# Side-chain swaps in a minibinder against a bacterial gluconolactonase

The target was a bacterial gluconolactonase, possibly a single domain of it.

Target sequence: MAIDLSTNRVVKTIVLPPSVVLPTTYLNDVRFDLRQGAEGVAYITDSSNAGVGGIIVVDIASGRAIRRLSNHATTNPERGFTPVVDGAVLMNRPADGPATPVAIASDAIALSADGSLLYYGPLSGRTLHAVPTALLRDAAVSEEGLGRAVRNLGRKGASDGIAEDDNGRVFAGDYENNAIRVLDQGSWTTVVSDPRISWPDTLSIGTDGYLYFIANQLHRQPGFHGGRDLRRKPYELLRIKVGAGPVLLRSQ

Starting binder: RYLLVLILRNSNGEEVLKIFPIDIDSDDDDEIEVTVSDDDGDKTFRLRPSGDGEVSVDPKTKVFLVLV

Structure prediction before any mutation:
């Protein structure tokens, strides 16, 4: 199916100012709660590879944006993080120049089923963090106060993507261990581990009760192998039965 | 129901968020093709709608299809 937007009206265009978008910013992923404000709120992760992470909060109606948890311990790469994937330390390995550590900031993002928590973490880290969305949106809450509200939800594994189901379980990829992990009632367990789960990327829960993800072999890309692309196509689309639906935060 | 979300850099070098509501009445896992016209001309993106597919193929432009 082809969609041509040249004739469609853009519903919203929001210019993100330099106070929100830093020179090192990489706007990586977005989640919406359409029940907040007149036209909804967007939450965006900054997955900078220069070590400065953050969460960007955008009020859709006004176009106002604020940067929250900027350069915070939980939005930045975890200190001392050394990922091991398929038995090898993962390093940036350019065709020309020395290998350098992989240090990528906030990436994984999900909203809780009632929209009250934002789950997040850096690509270069193993811990799931959560923060109340009401405090994220409230510019009067200081960064120190916001930081005190961040919760440690335990060791999920190193994840590219996460997803919450409508029953409050949080699923996370584990790219170091070819696995999918789940937080259920305060405990992390492994749902599945299989060599075919070669870097699970975006996780999404369908209305059919399955968790879907692509194993995209990101650790085999040229930037990690001196310019050689070691990925083997086609990429696998995988699913596991979770018996629950997705989080949908929309106005009725 | 989906939001099509673009994060792009305009001709003035500013980061811009563009949001389009769209209805996709497909139960197929096939990719969809979206053409977006901006100040730099036409850009074509391929997206997967099944289970909240997100794809970015342009280093300066990211396109998301978000189930809402």
């Amino acid at each position: 199916m082809a969609i041509d937007l040249s004739t469609n009206r853009v519903v919203k265009t929001i210019v993100l100012p330099p106070s929100v978008v830093l020179p090192t910013t990489y706007l990586n992923d977005v989640r919406f709660d359409l029940r907040q404000g007149a036209e909804g709120v967007a939450y965006i992760t900054d997955s900078s590879n220069a070590g400065v992470g953050g969460i960007i909060v955008v009020d859709i109606a006004s176009g106002r944006a604020i940067r929250r948890l900027s350069n915070h311990a939980t939005t930045n790469p975890e200190r001392g993080f050394t990922p091991v994937v398929d038995g090898a330390v993962l390093m940036n390995r350019p065709a020309d120049g020395p290998a350098t550590p992989v240090a990528i900031a906030s990436d994984a993002i999900a909203l809780s089923a009632d929209g009250s928590l934002l789950y997040y973490g850096p690509l270069s880290g193993r811990t799931l963090h959560a923060v109340p969305t009401a405090l994220l949106r409230d510019a009067a809450v200081s960064e120190e106060g916001l930081g005190r509200a961040v919760r440690n939800l335990g060791r999920k594994g190193a994840s590219d993507g996460i997803a919450e189901d409508d029953n409050g379980r949080v699923f996370a990829g584990d790219y170091e261990n070819n696995a999918i992990r789940v937080l259920d009632q305060g405990s992390w367990t492994t749902v599945v581990s299989d060599p075919r789960i070669s870097w699970p990327d975006t996780l999404s829960i369908g209305t059919d009760g399955y968790l879907y993800f692509i194993a995209n072999q990101l650790h085999r890309q040229p930037g990690f192998h001196g310019g050689r692309d070691l990925r083997r196509k086609p990429y696998e689309l995988l699913r596991i039965k979770v018996g629950a639906g997705p989080v949908l935060l929309r106005s009725q | 129901r989906y939001l099509l979300v673009l994060i792009l850099r305009n001709s003035n070098g500013e980061e811009v968020l563009k949001i389009f509501p769209i209805d996709i009445d497909s139960d197929d896992d096939d990719e969809i093709e979206v053409t977006v016209s901006d100040d730099d001309g036409d850009k074509t993106f391929r997206l997967r709608p099944s289970g909240d597919g997100e794809v970015s193929v342009d280093p300066k432009t990211k396109v998301f299809l978000v189930l809402v």

Every structure and outcome here was predicted by computer, and none was measured in an experiment.

## The second and third strands

The first candidate, E15Q+F20Y, outperformed the starting binder in silico and became the working design. Q15 kept its backbone hydrogen bond to target L16 and extended its packing from target V21 to L16 and L27. A neutral amide probably suited that greasy patch better than a carboxylate, though the swaps were not tested apart. Y20 lay against target L5, as F20 had.

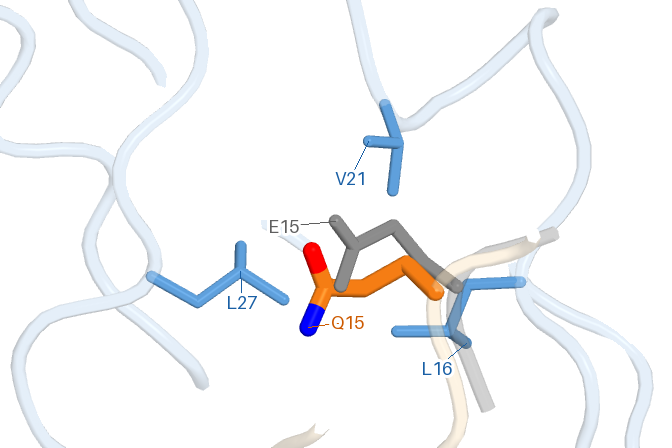
Binder swap E15Q beside target L16, V21 and L27, with the old side chain gray, the new one orange and target residues blue. Throughout, dashed lines are the polar contacts of just the one model drawn; some don't hold up in repeat predictions, and the text doesn't count them.

Y20H+E33M underperformed the working design in silico and was dropped. H20 touched target V11 as well as L5, while M33 retained the backbone bonds to target M1 and I3 but left A2. Farther away, binder S50 and D52 lost their packing on target Y212 and T202, which may have contributed.

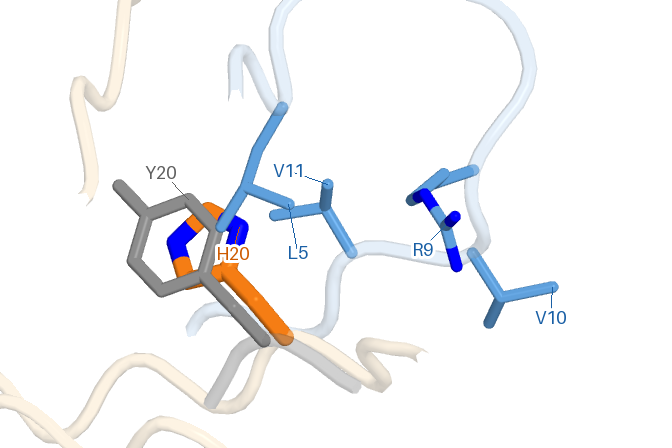
Y20H near target L5, R9, V10 and V11.

With L17G+I32L, the candidate underperformed badly in silico, and no reliable bound arrangement emerged. L17 had both hydrogen-bonded to the backbone of target I14 and packed against it, while I32 had touched target M1. Glycine removes the side chain and tends to loosen a strand, making it the likelier cause.

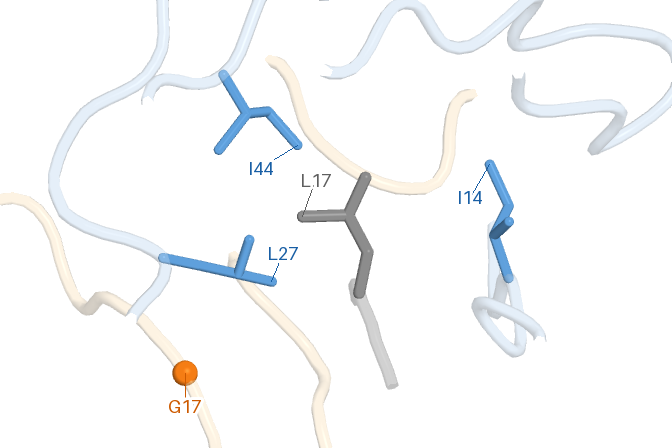
L17G laid onto the earlier design's pose, with target I14, L27 and I44.

I32L+E54D also underperformed in silico, though less severely. L32 rested on target M1 just as isoleucine had, and neither acid at binder position 54 held a steady contact, so the interface offered no explanation. The milder result did strengthen the suspicion against G17.

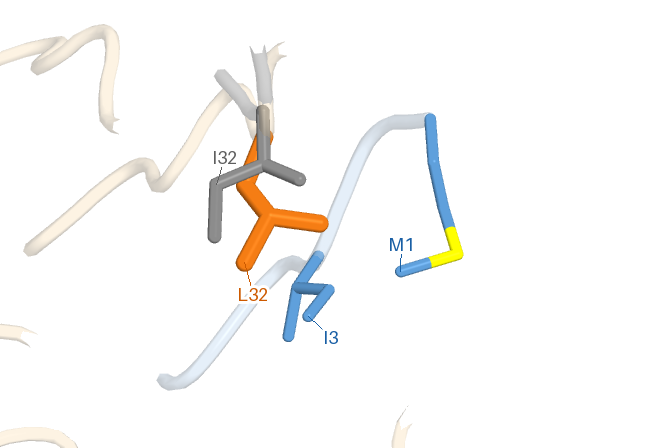
I32L beside target M1 and I3.

## The loop around position 50 and the last strand

Next came D52N+L67K, which outperformed the working design in silico and replaced it. D52 had hydrogen-bonded to target T202, whereas N52 bonded to target D201 and packed on I214. An amide can donate a hydrogen bond to an acid that aspartate would repel, a plausible source of the gain. K67 preserved leucine's packing on target P246 and L248.

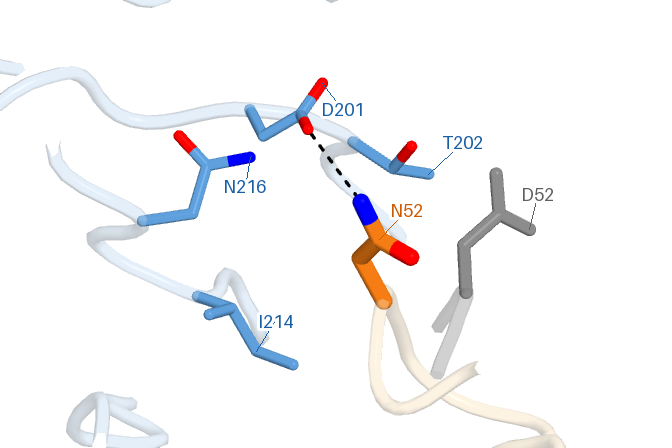
D52N among target D201, T202, I214 and N216.

G51A+F64L outperformed that design in silico and was carried forward in turn. Glycine had only grazed target T202 and I214, but alanine's methyl settled against target F213 and I214, perhaps filling a small hydrophobic gap. L64 kept the contacts with target D29 and V30 while giving up N28, so an aromatic ring appeared dispensable there.

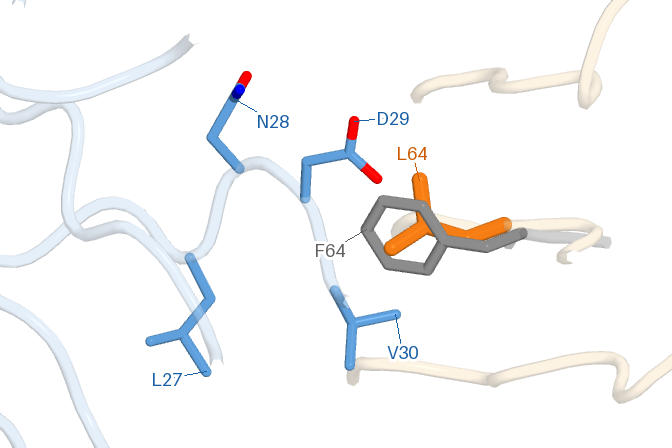
F64L alongside target L27, N28, D29 and V30.

## Along the paired strands

V16L+Y20F underperformed by a wide margin in silico. The binder shifted, and position 20 moved from target L5, N8 and V10 to T202 and I214. L16 lost valine's faint contact with target T13, I14 and V15. Since F20 had sat against target L5 in the starting binder, losing the strand-favoring valine may have mattered more than losing the hydroxyl.

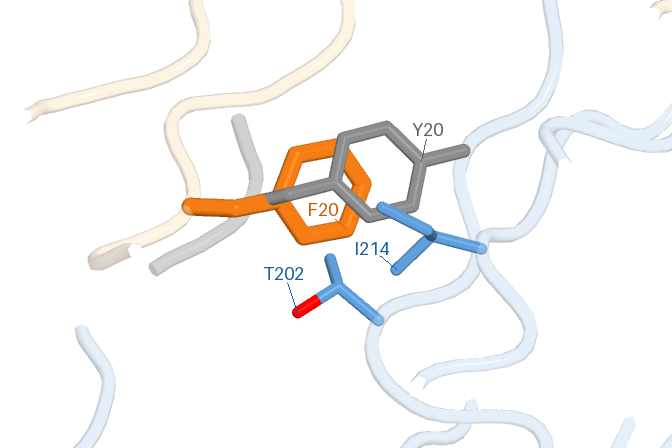
Y20F with target T202 and I214, the old binder laid onto the new pose.

For E33H+V34E, the result was again heavy underperformance in silico. V34 had packed on target I3 and L5, but E34 found no steady partner. The backbone bonds from binder position 33 to target M1 and I3 vanished, as did those from binder T35 to target I3 and L5. A charge facing this hydrophobic stretch may have peeled the strands apart.

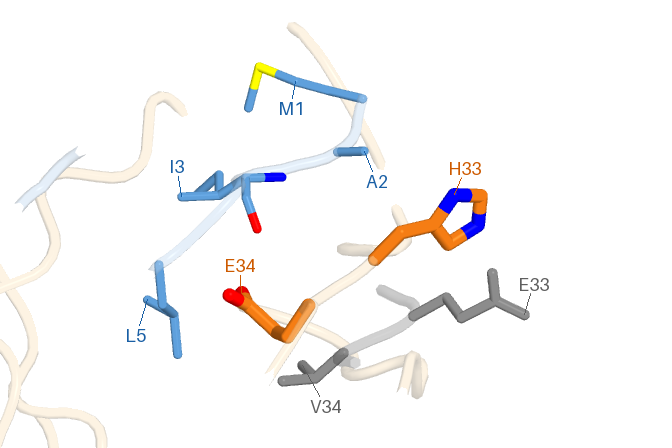
E33H+V34E opposite target M1, A2, I3 and L5.

The I19V+K67E candidate underperformed in silico and was set aside. The shorter V19 no longer reached target F32, and it kept the backbone bond to target K12 but not to V11. E67 lost lysine's hydrogen bond to the backbone of target I205, along with the packing on P246. Either swap could have been responsible.

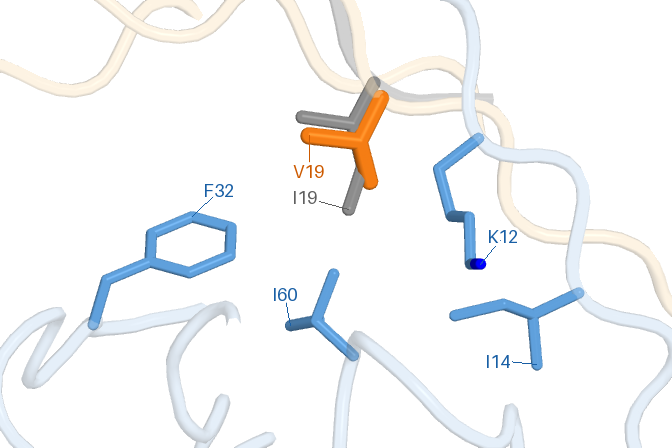
I19V near target K12, I14, F32 and I60.

L17F+D28Y roughly matched the working design in silico and was not kept. F17 maintained the backbone bond to target I14 and traded packing on L16 for I14, V30, A42 and I44. Where D28 had had no steady partner, Y28 lay against target G206, D208 and Y212 and hydrogen-bonded to T207. Binder K62 and L64 lost packing on target Y26 and V30, possibly cancelling those gains.

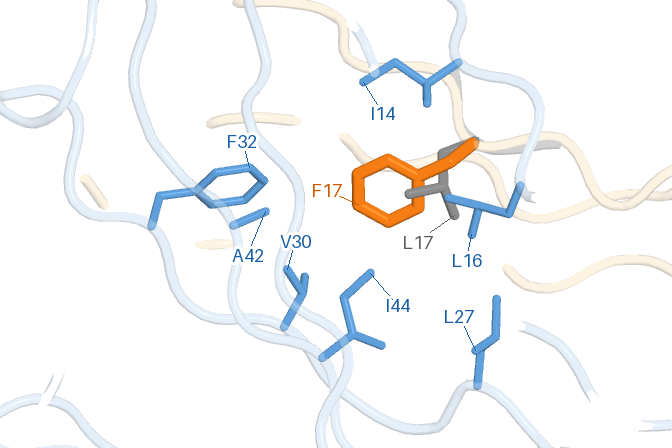
L17F among target I14, L16, L27, V30, F32, A42 and I44.

## Around target Y26 and Y212

Swapping in I24L+K62N gave a candidate that underperformed in silico. K62 had packed on target Y26 and hydrogen-bonded to Y26, N28 and the backbone of L27, whereas N62 merely brushed Y26. Asparagine was probably too short to sustain that network. Binder position 24 stayed marginal, near target M1.

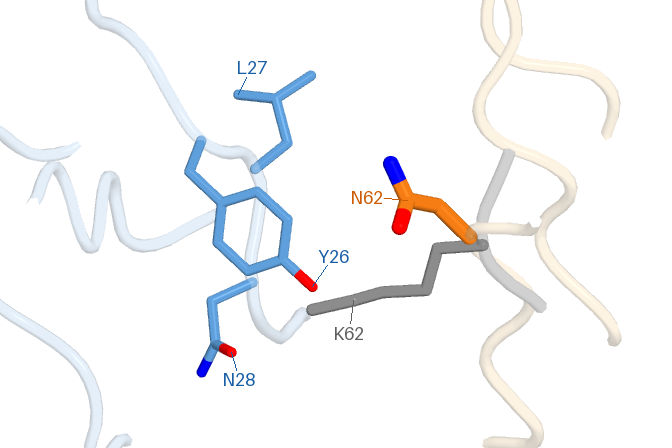
K62N beside target Y26, L27 and N28.

D23E+S50A outperformed the working design in silico and took its place. Like serine, A50 packed on target Y212, and a nonpolar methyl may have suited the ring better. E23 skimmed target M1 as D23 had. Elsewhere, binder K67 gained a hydrogen bond to target S204, while binder K62 lost its packing on Y26.

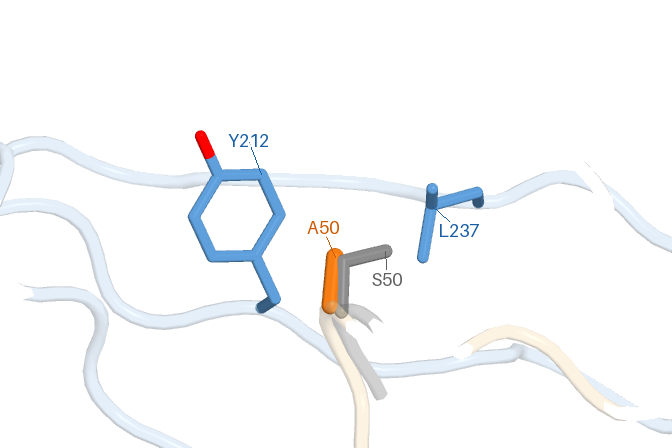
S50A near target Y212 and L237.

Adding L8K+S56V produced a candidate that outperformed in silico and became the working design. Neither L8 nor K8 had a steady target contact. V56 lightly touched target Y26, which serine had not, and binder K62 regained its packing there. These small changes explained little, though valine may have steadied the binder's own strand.

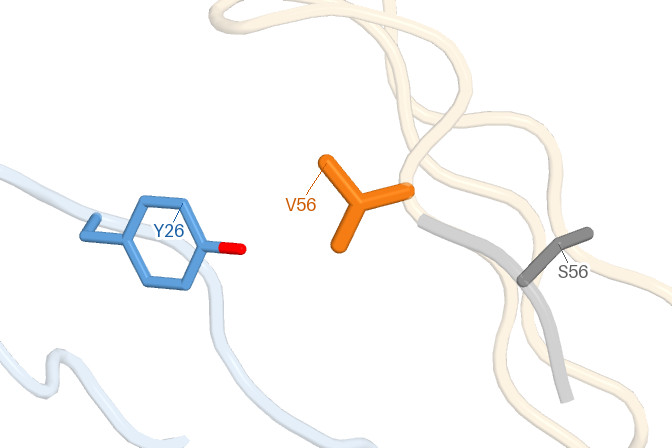
S56V with target Y26, the old binder laid onto the new pose.

## The target's N-terminal segment

K18W+E33Y underperformed in silico, leaving the working design unchanged. W18 added target V10 to lysine's contact with T13, and Y33 restored backbone bonds to target M1 and I3, which E33 had by then only grazed. Binder N52 lost a hydrogen bond to target S204, but the contacts gave no clear reason for the result.

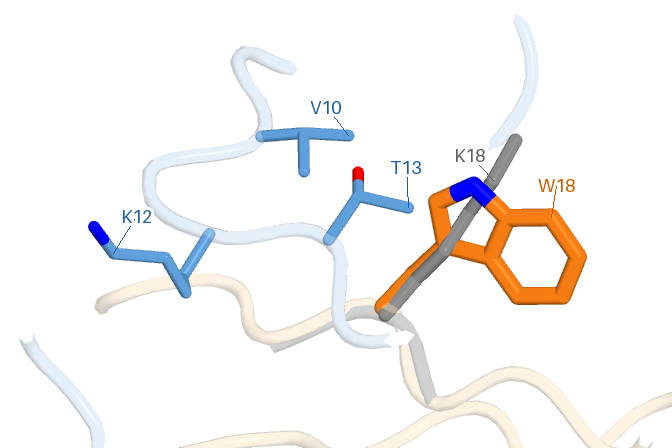
K18W beside target V10, K12 and T13.

Y20F+A50D underperformed in silico and was discarded. This time F20 stayed on target N8, R9 and V10 and added L5. D50 left target Y212 and made a backbone hydrogen bond to S204, while binder A51 lost target Y212 and F213. A charge at this aromatic patch seemed the likelier problem, although the missing hydroxyl could not be excluded.

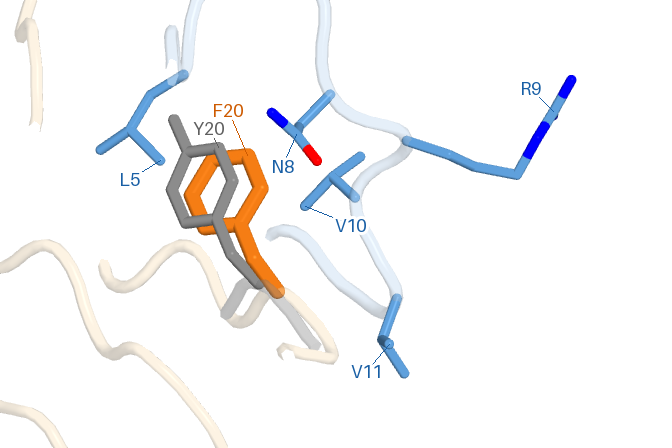
Y20F near target L5, N8, R9, V10 and V11.

## The whole interface

The best design was the one completed by L8K+S56V, which also carried E15Q+F20Y, D52N+L67K, G51A+F64L and D23E+S50A. It far outperformed the starting binder in silico, with a confidently predicted interface.

Final binder: RYLLVLIKRNSNGEQVLKIYPIEIDSDDDDEIEVTVSDDDGDKTFRLRPAANGEVVVDPKTKVLLVKV

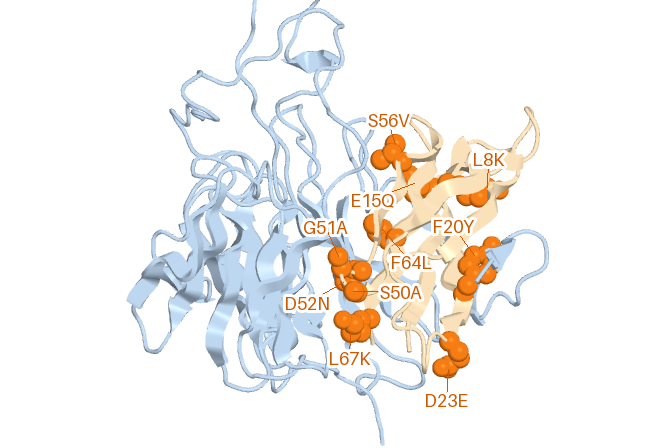
The final complex, with the target pale blue, the binder pale orange and side chains that differ from the start as orange spheres.

Because swaps came in pairs, the preferences of individual positions remained inferences. The predictions favored a binder strand paired through Q15, L17 and I19 with the target backbone from V11 to L16. It did best with a neutral side chain at 15, sizeable hydrophobic ones at 17 and 19, and tyrosine at 20. Binder L3, V5, V66 and V68 supplied nonpolar cover for target F32.

In the binder's loop, the predictions favored small nonpolar residues at 50 and 51 against target Y212, F213 and I214, and an amide at 52 near target D201 and S204. Lysines at binder positions 62 and 67 offered both packing and hydrogen bonds, the first at target Y26 to N28 and the second at S204, I205 and L248.

The predictions disfavored candidates with glycine at binder position 17, leucine at 16, shorter side chains at 19 or 62, or acids at 34, 50 or 67. Larger aromatic residues added contacts without improving predicted binding.